The target was a calcium-binding protein from Roseibium sp. RKSG952.

Target sequence: MSNSDDGITIEIDDGSGTVTFSDGTTGTFSDFESFVGTGSDDTFYADTGDTSYDGGDGTDTIDFSHEMGGVAVSLDEDGGSVRFHDGTTATFSNMEVVDGTEYNDIFYAGSGGYTISGDDGNDALYITSTEDYTITYSDDDDTSGTITFEDGSEVVFDSIENIYGGASDGTTVTDYDLY

Starting nanobody, numbered sequentially along its chain: EVQLQASGGGLVQAGGSLRLSCAASGRIPDFLSMAWFRQAPGKEREFVTAIMLFLDLPSYTDSVKGRFTISRDNAKNTVYLEMNSLKPEDTAVYYCATVVWDPVTDPAYPSGLSYWGQGTQVTVSS

Modelled complex:
Amino acid sequence: MSNSDDGITIEIDDGSGTVTFSDGTTGTFSDFESFVGTGSDDTFYADTGDTSYDGGDGTDTIDFSHEMGGVAVSLDEDGGSVRFHDGTTATFSNMEVVDGTEYNDIFYAGSGGYTISGDDGNDALYITSTEDYTITYSDDDDTSGTITFEDGSEVVFDSIENIYGGASDGTTVTDYDLY
Amino acid sequence: EVQLQASGGGLVQAGGSLRLSCAASGRIPDFLSMAWFRQAPGKEREFVTAIMLFLDLPSYTDSVKGRFTISRDNAKNTVYLEMNSLKPEDTAVYYCATVVWDPVTDPAYPSGLSYWGQGTQVTVSS
Repeated sequence: MSNSDDGITIEIDDGSGTVTFSDGTTGTFSDFESFVGTGSDDTFYADTGDTSYDGGDGTDTIDFSHEMGGVAVSLDEDGGSVRFHDGTTATFSNMEVVDGTEYNDIFYAGSGGYTISGDDGNDALYITSTEDYTITYSDDDDTSGTITFEDGSEVVFDSIENIYGGASDGTTVTDYDLY
Repeated sequence: EVQLQASGGGLVQAGGSLRLSCAASGRIPDFLSMAWFRQAPGKEREFVTAIMLFLDLPSYTDSVKGRFTISRDNAKNTVYLEMNSLKPEDTAVYYCATVVWDPVTDPAYPSGLSYWGQGTQVTVSS
């Protein structure tokens, strides 16, 4: 029994949604503001609104690709927050994979072990770490690579067109454009 | 280093309108927000409004929602604050600033890089 085979997919649309179970059966729900995943690999297709998401154990994905505009996502070791194009916000925890929209997205991330995809659009990543880090780009693709932090954690990214670095003291931005 | 200059303040009667400008001396990086703060005599400086430049997404403190509108003109490196239905309580020196902080939880409280220009006085008489 694999964790990835037992996961669920949740899709939110204006306070209602659909759960798809690992065997392909589905359920519907309405009027929830908080969602908790399984101990397996879950996928949450988020929507606007003041909602909370908890992936649980496993390798879990929060996916913004169904949104009608770009998002701003802030990530730290304790979880993340997203500001949607309509000004509403959501919070999430226990997510390892973050997928953006087809629009222009911005991600603020430091150490914490995330995988980030900007998808389509002109996407940016601002590195919030107060400590030194190294960016290693993929051989064939200057929009993908790995950021390695001093604690050994990594942010893996793809489809990010611009990366900006933070200052080592955590209060000053000294490098606006690394590439 | 980018410098900010706030202007457009003045004396107006209650119910009146003003438009403030914040001109930047150069291009502001898109990962920053541009914010307006104000400080009345004897009070602490408080957040008024901000615009997240990357998404062009405004936010407002509750006391100004529906009365104030923030906007920008990228060609002029300028941010505007349209203030309508002004009240005596809006009397303050207004400052613009750049901020680097958590843009998804509360842009009203900068925790990162901030640069402050000189302010512009707004006085609203009853």

Every structure and outcome here reflects how a prediction model saw the interface; nothing was measured in a lab.

## Mutant 1: F31W, L55R

We begin with the binder's Phe31, which lay against the target's Tyr126, Tyr164, Val173 and Tyr176 and made a backbone hydrogen bond to Tyr108. Its Leu55 covered target residues Gly70 to Ala72. The predicted affinity with F31W and L55R trailed far behind that of the starting design. No reliable pose emerged, so we cannot tell whether added bulk or added charge was responsible.

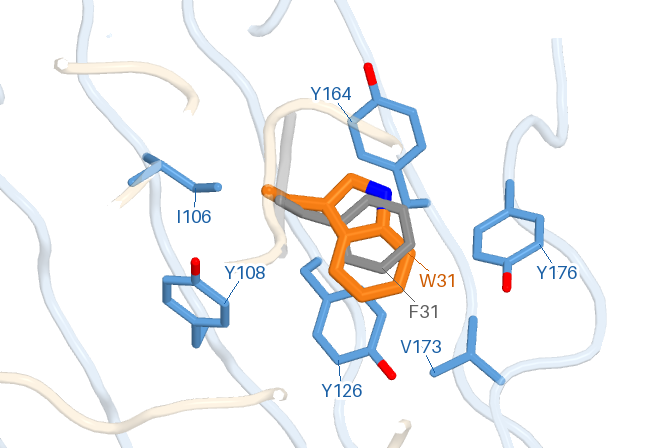
F31W overlaid on the earlier pose near Tyr126, Tyr164 and Val173, with the old side chain gray, the new one orange and target residues blue. Only one of the repeated predictions is pictured each time, with dashes for its possible hydrogen bonds; the text follows the consensus of the predictions, so the two can differ.

## Mutant 2: F54L, L57E

The binder's Phe54 touched the target's Asn104, Asp105, Ile106 and Ala124, while its Leu57 met Arg83 and Gly87. With F54L and L57E, predicted binding diminished. The binder shifted, leucine kept only Asn104 and Ile106, and glutamate rested against target His85. Reduced coverage, or another negative charge facing an acidic target, may have hurt.

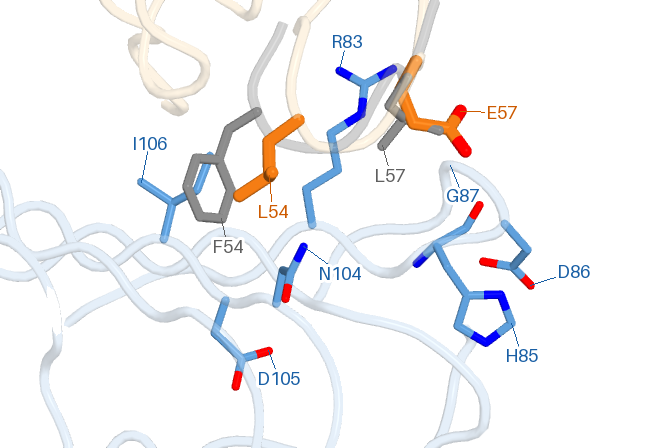
F54L and L57E beside target Arg83, His85, Asn104 and Ile106.

## Mutant 3: F31L, V100I

Consider F31L, which removed the ring among the target's tyrosines, and V100I, which enlarged a valine touching target Tyr126. Relative to the start, modelled affinity was lowered. Leucine held only Tyr164 and lost the bond to Tyr108, while isoleucine stayed on Tyr126. The losses perhaps went uncompensated, although binder Leu55 picked up target Ile106.

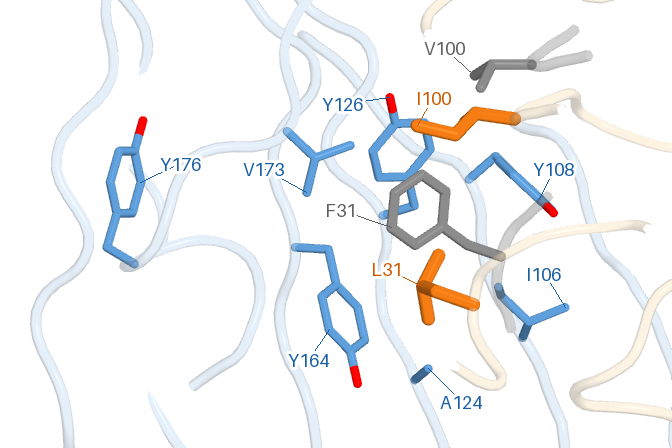
F31L and V100I near target Tyr108, Tyr126 and Tyr164.

## Mutant 4: L55I, S59R, D102Q

On the binder, Leu55 covered the target's Gly70 to Ala72, while Ser59 and Asp102 only grazed target Arg83 and Ser74, respectively. With all three mutated, the binder was predicted to rank far below the start. It could not be placed with confidence, leaving no contacts to explain why.

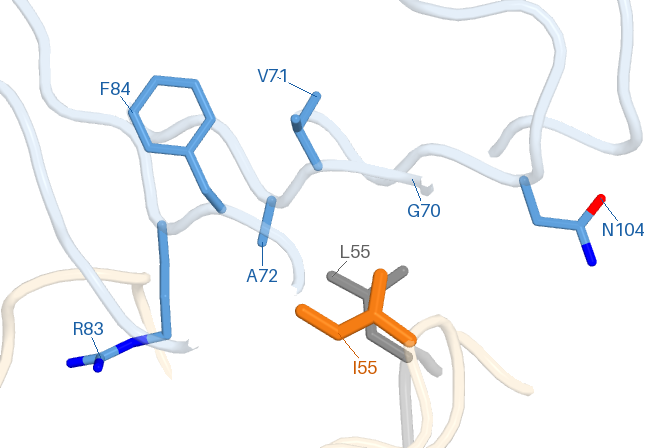
L55I beside target Gly70, Val71 and Ala72.

## Mutant 5: F31I, F54Y

These mutations replaced two binder phenylalanines, one among the target's tyrosines and one over its Asn104 to Ile106 and Ala124. The mutant was predicted to bind more strongly than the start and became the best design so far.

The new Tyr54 hydrogen-bonded to the target's Asn122, at both backbone and side chain, and to Asn162. Binder Ile31 kept target Tyr126 and Tyr164. The added hydroxyl plausibly helped by reaching polar partners while the ring stayed seated, though neither mutation was tested alone.

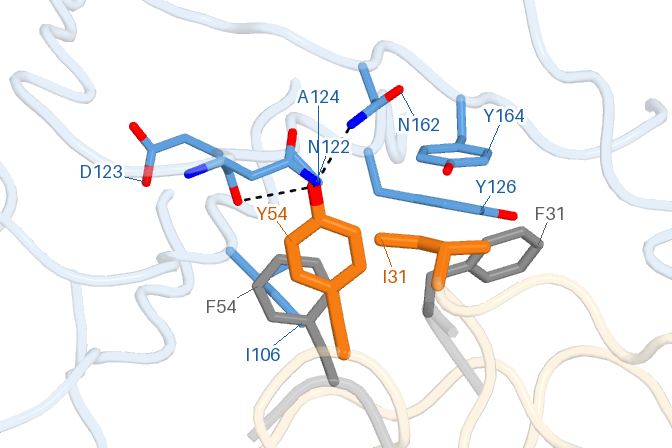
F54Y and F31I with target Asn122, Tyr126, Asn162 and Tyr164.

## Mutant 6: Y54R, L57G, S111E

The binder's Tyr54 held those asparagines, its Leu57 leaned on target Arg83, and its Ser111 had no consistent partner. Swapping in Y54R, L57G and S111E left a far weaker predicted binder than mutant 5. There was no dependable pose, but removing both a hydrogen-bonded ring and a hydrophobic contact could account for the drop.

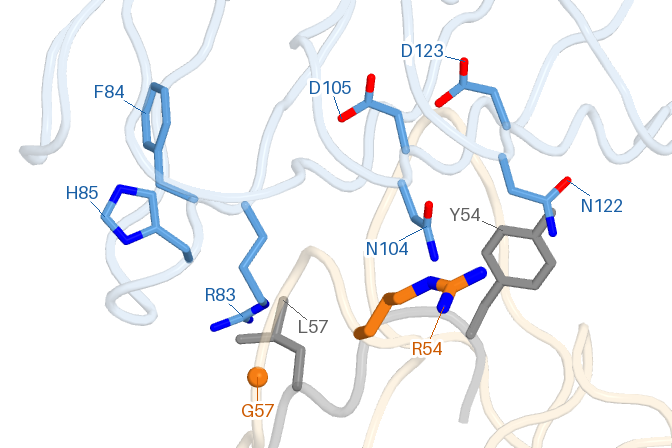
Y54R and L57G overlaid on the earlier pose, near target Arg83, Asn104 and Asn122.

## Mutant 7: V100Y, D106G, Y115R

Of these three binder positions, only Val100 had a lasting contact, with target Tyr126. The computed affinity of the triple mutant fell far short of mutant 5's. Tyrosine reached target Tyr108 as well as Tyr126, and arginine found Tyr176. But the binder moved, its Leu32 leaving target Val173 and its Val104 leaving Val82 and Arg83. That rearrangement may have outweighed the gains.

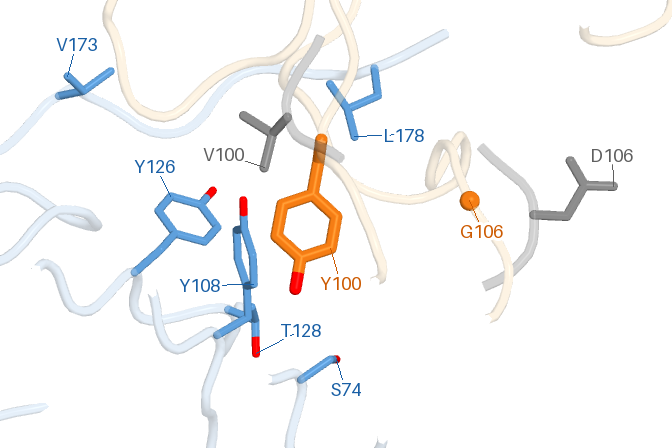
V100Y and D106G with target Ser74, Tyr108 and Tyr126.

## Mutant 8: L57W, V100Y

Here aromatic rings replaced the binder's Leu57 and Val100, which touched target Arg83 and Tyr126, respectively. Predicted binding was roughly preserved, and mutant 5 remained the best design so far. Tryptophan spread across the target's Val71, Ala72 and Arg83 to His85, and tyrosine added Tyr108. Meanwhile, binder Met52 and Leu55 left target Ala72, and a hydrogen bond to target Ser74 disappeared. Gains and losses apparently balanced.

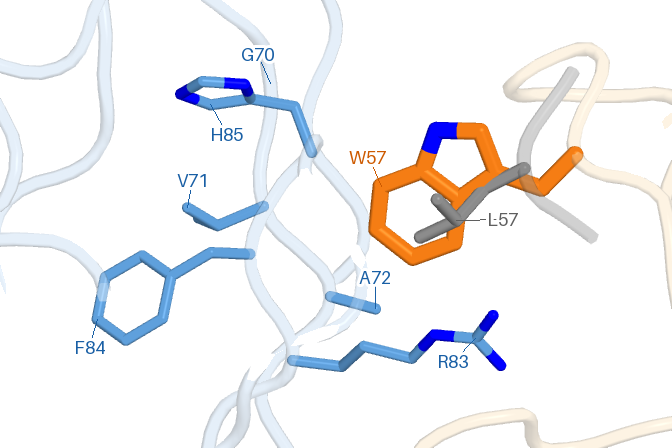
L57W with target Val71, Ala72, Arg83 and His85.

## Mutant 9: L57W, D106G, P107Q

Now consider the same replacement of the leucine on target Arg83, joined by mutations at the binder's Asp106 and Pro107, neither in regular contact. Relative to mutant 5, predicted affinity was raised, and all three mutations were carried forward.

Tryptophan covered the target's Gly70 to Ala72 and Arg83 to His85, a span suited to its broad ring. Glycine merely brushed Arg83, and glutamine found no partner. Removing a negative charge or loosening the CDR3 loop may have helped indirectly, so tryptophan cannot take sole credit.

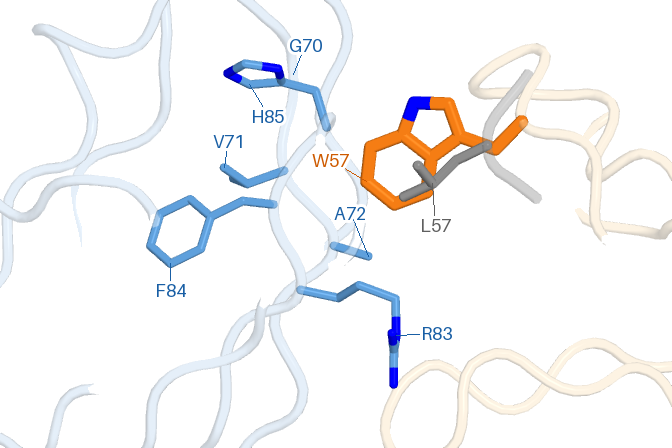
L57W with target Gly70 to Ala72 and Arg83 to His85.

## Mutant 10: Y54F, P103A, V104P

By now, binder Tyr54 hydrogen-bonded to target Asn122, Asp123 and Asn162. The backbones of binder Pro103 and Val104 bonded to target Arg83, and the proline also touched Tyr108. With Y54F, P103A and V104P, the binder's computed rank fell far below mutant 9's.

The pose changed and all those hydrogen bonds vanished, although phenylalanine stayed on the same patch and gained a backbone bond to target Asn104. Phenylalanine lacks the hydroxyl and proline restricts the backbone, so either could have contributed.

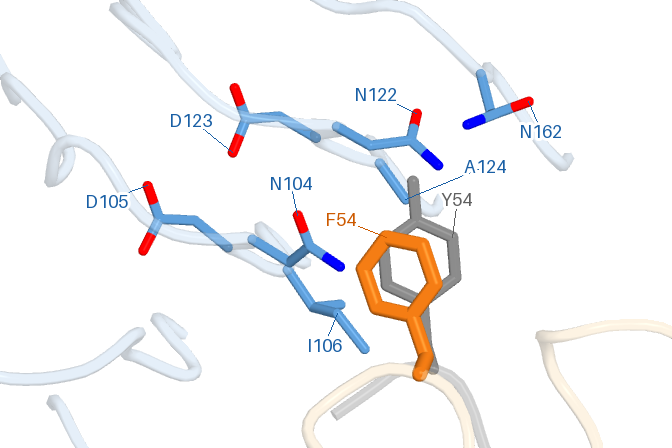
Y54F among target Asn104, Asn122, Asp123 and Asn162.

## Mutant 11: L55Y, L113Y

The binder's Leu55 sat on target Asn104 to Ile106, and its Leu113 skimmed Ser168 and Gly170 to Thr172. The double tyrosine mutant was predicted to bind much less strongly than mutant 9. Binder Tyr55 hydrogen-bonded to the target backbone at Val71, Asn104 and Ile106, but the pose shifted and neighbouring Tyr54 lost contacts with target Asn122 and Asp123. Accommodating larger rings may have pulled an existing anchor loose.

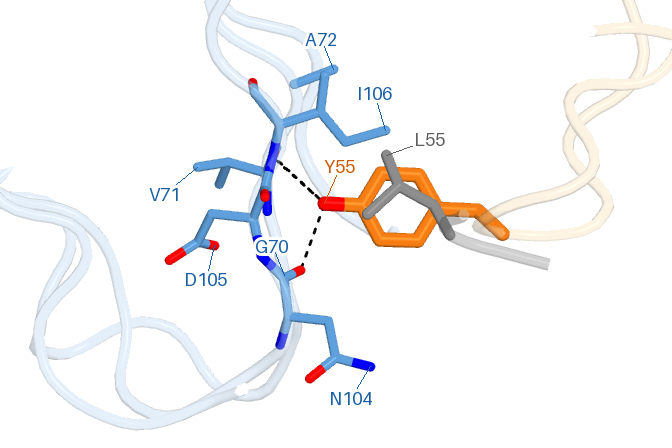
L55Y beside target Val71, Asn104 and Ile106.

## Mutant 12: P29Q, L113V

Binder Pro29 rested on target Val173, and Leu113 lightly met the target loop around Gly170. Swapping in P29Q and L113V gave a much weaker modelled binder than mutant 9. Glutamine only grazed target Tyr164, valine held nothing, and the repositioned binder's Ile31 lost target Ile106, Tyr126 and Tyr164. The rigid proline may have been keeping CDR1 in place.

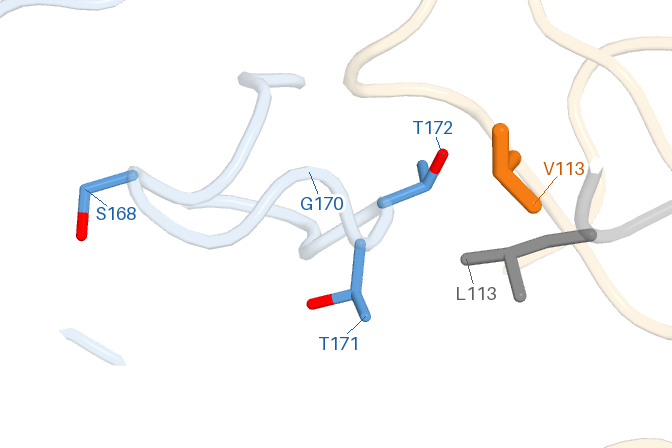
L113V near target Ser168, Gly170, Thr171 and Thr172.

## Mutant 13: W101S, G106A

The binder's Trp101 lay against target Ala72, Arg83 and Tyr108, while its Gly106 just reached Arg83. The affinity expected from W101S and G106A trailed that of mutant 9. In an altered pose, serine made a backbone hydrogen bond to Tyr108, and alanine had no stable contact. That bond probably could not replace a large ring's packing.

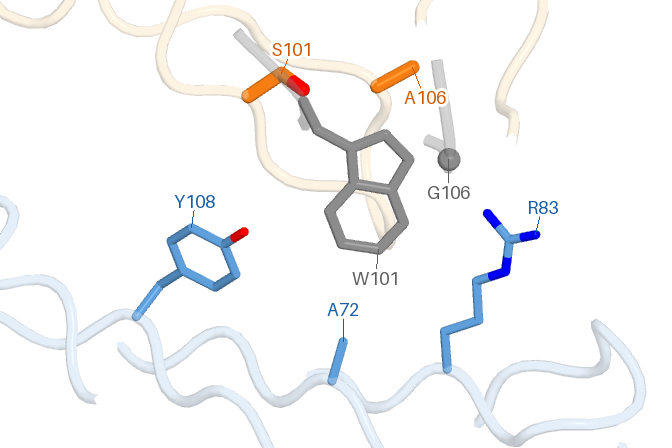
W101S and G106A with target Ala72, Arg83 and Tyr108.

## Mutant 14: L55M, T105V

Binder Leu55 touched target Asn104 to Ile106, and the backbone of binder Thr105 bonded to target Arg83. With L55M and T105V, predicted binding was about unchanged, so mutant 9 stayed. Methionine traded Asn104 for target Val71, and valine lost the Arg83 bond. A flexible hydrophobic chain seemed acceptable at position 55, and new contacts elsewhere with target Val73 and Tyr108 may have offset the loss.

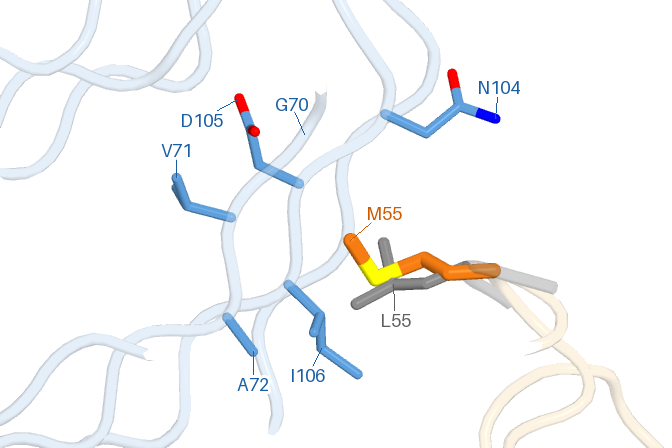
L55M beside target Val71, Asp105 and Ile106.

## Mutant 15: V100M, L113S

Consider V100M and L113S. In mutant 9, the valine no longer had a steady partner, and the leucine only skimmed the target's Gly170 loop. Predicted affinity rose, making this the best design so far. Methionine reached target Val173, while serine hydrogen-bonded to the backbone of target Gly170 and Thr171. Longer hydrophobic reach and a small polar group against exposed backbone may both have helped.

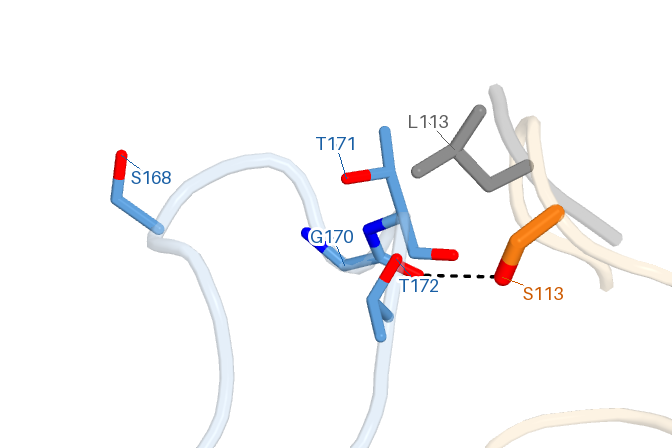
L113S near target Gly170, Thr171 and Thr172.

## What the predictions favor

Mutant 15 was the best overall, predicted to bind far better than the start. It carried F31I, F54Y, L57W, V100M, D106G, P107Q and L113S.

Final sequence: EVQLQASGGGLVQAGGSLRLSCAASGRIPDILSMAWFRQAPGKEREFVTAIMLYLDWPSYTDSVKGRFTISRDNAKNTVYLEMNSLKPEDTAVYYCATVMWDPVTGQAYPSGSSYWGQGTQVTVSS

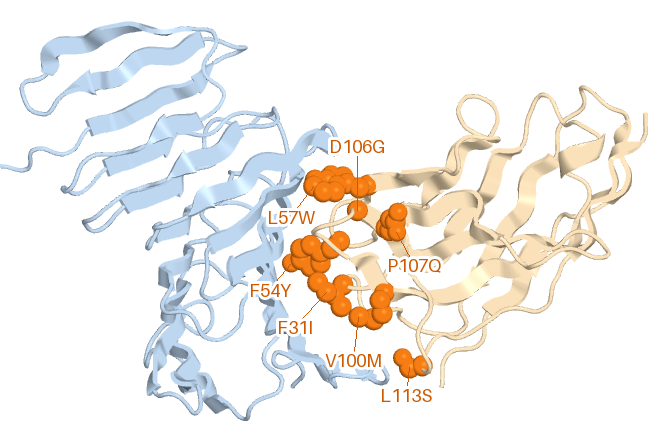
The final complex, with the target pale blue, the binder pale orange and side chains that differ from the start as orange spheres.

So what did this target want? Mutations always came in groups, so individual roles remain inferences. In the binder's CDR2, the predictions favored tyrosine at 54, bonding to target Asn122 and Asn162; leucine or methionine at 55, against Ile106; and tryptophan at 57, spanning the strands around Ala72 and Arg83. In CDR1, they favored Pro29 and a hydrophobic Ile31 against the target's tyrosines.

In CDR3, they favored methionine at 100 reaching target Val173, tryptophan at 101, a backbone at 103 to 105 able to bond to target Arg83, and serine at 113 against the target's Gly170 loop.

They disfavored combinations that put charge at binder positions 54, 55 or 57, removed the rings at 54 or 101, or won new contacts while displacing established ones.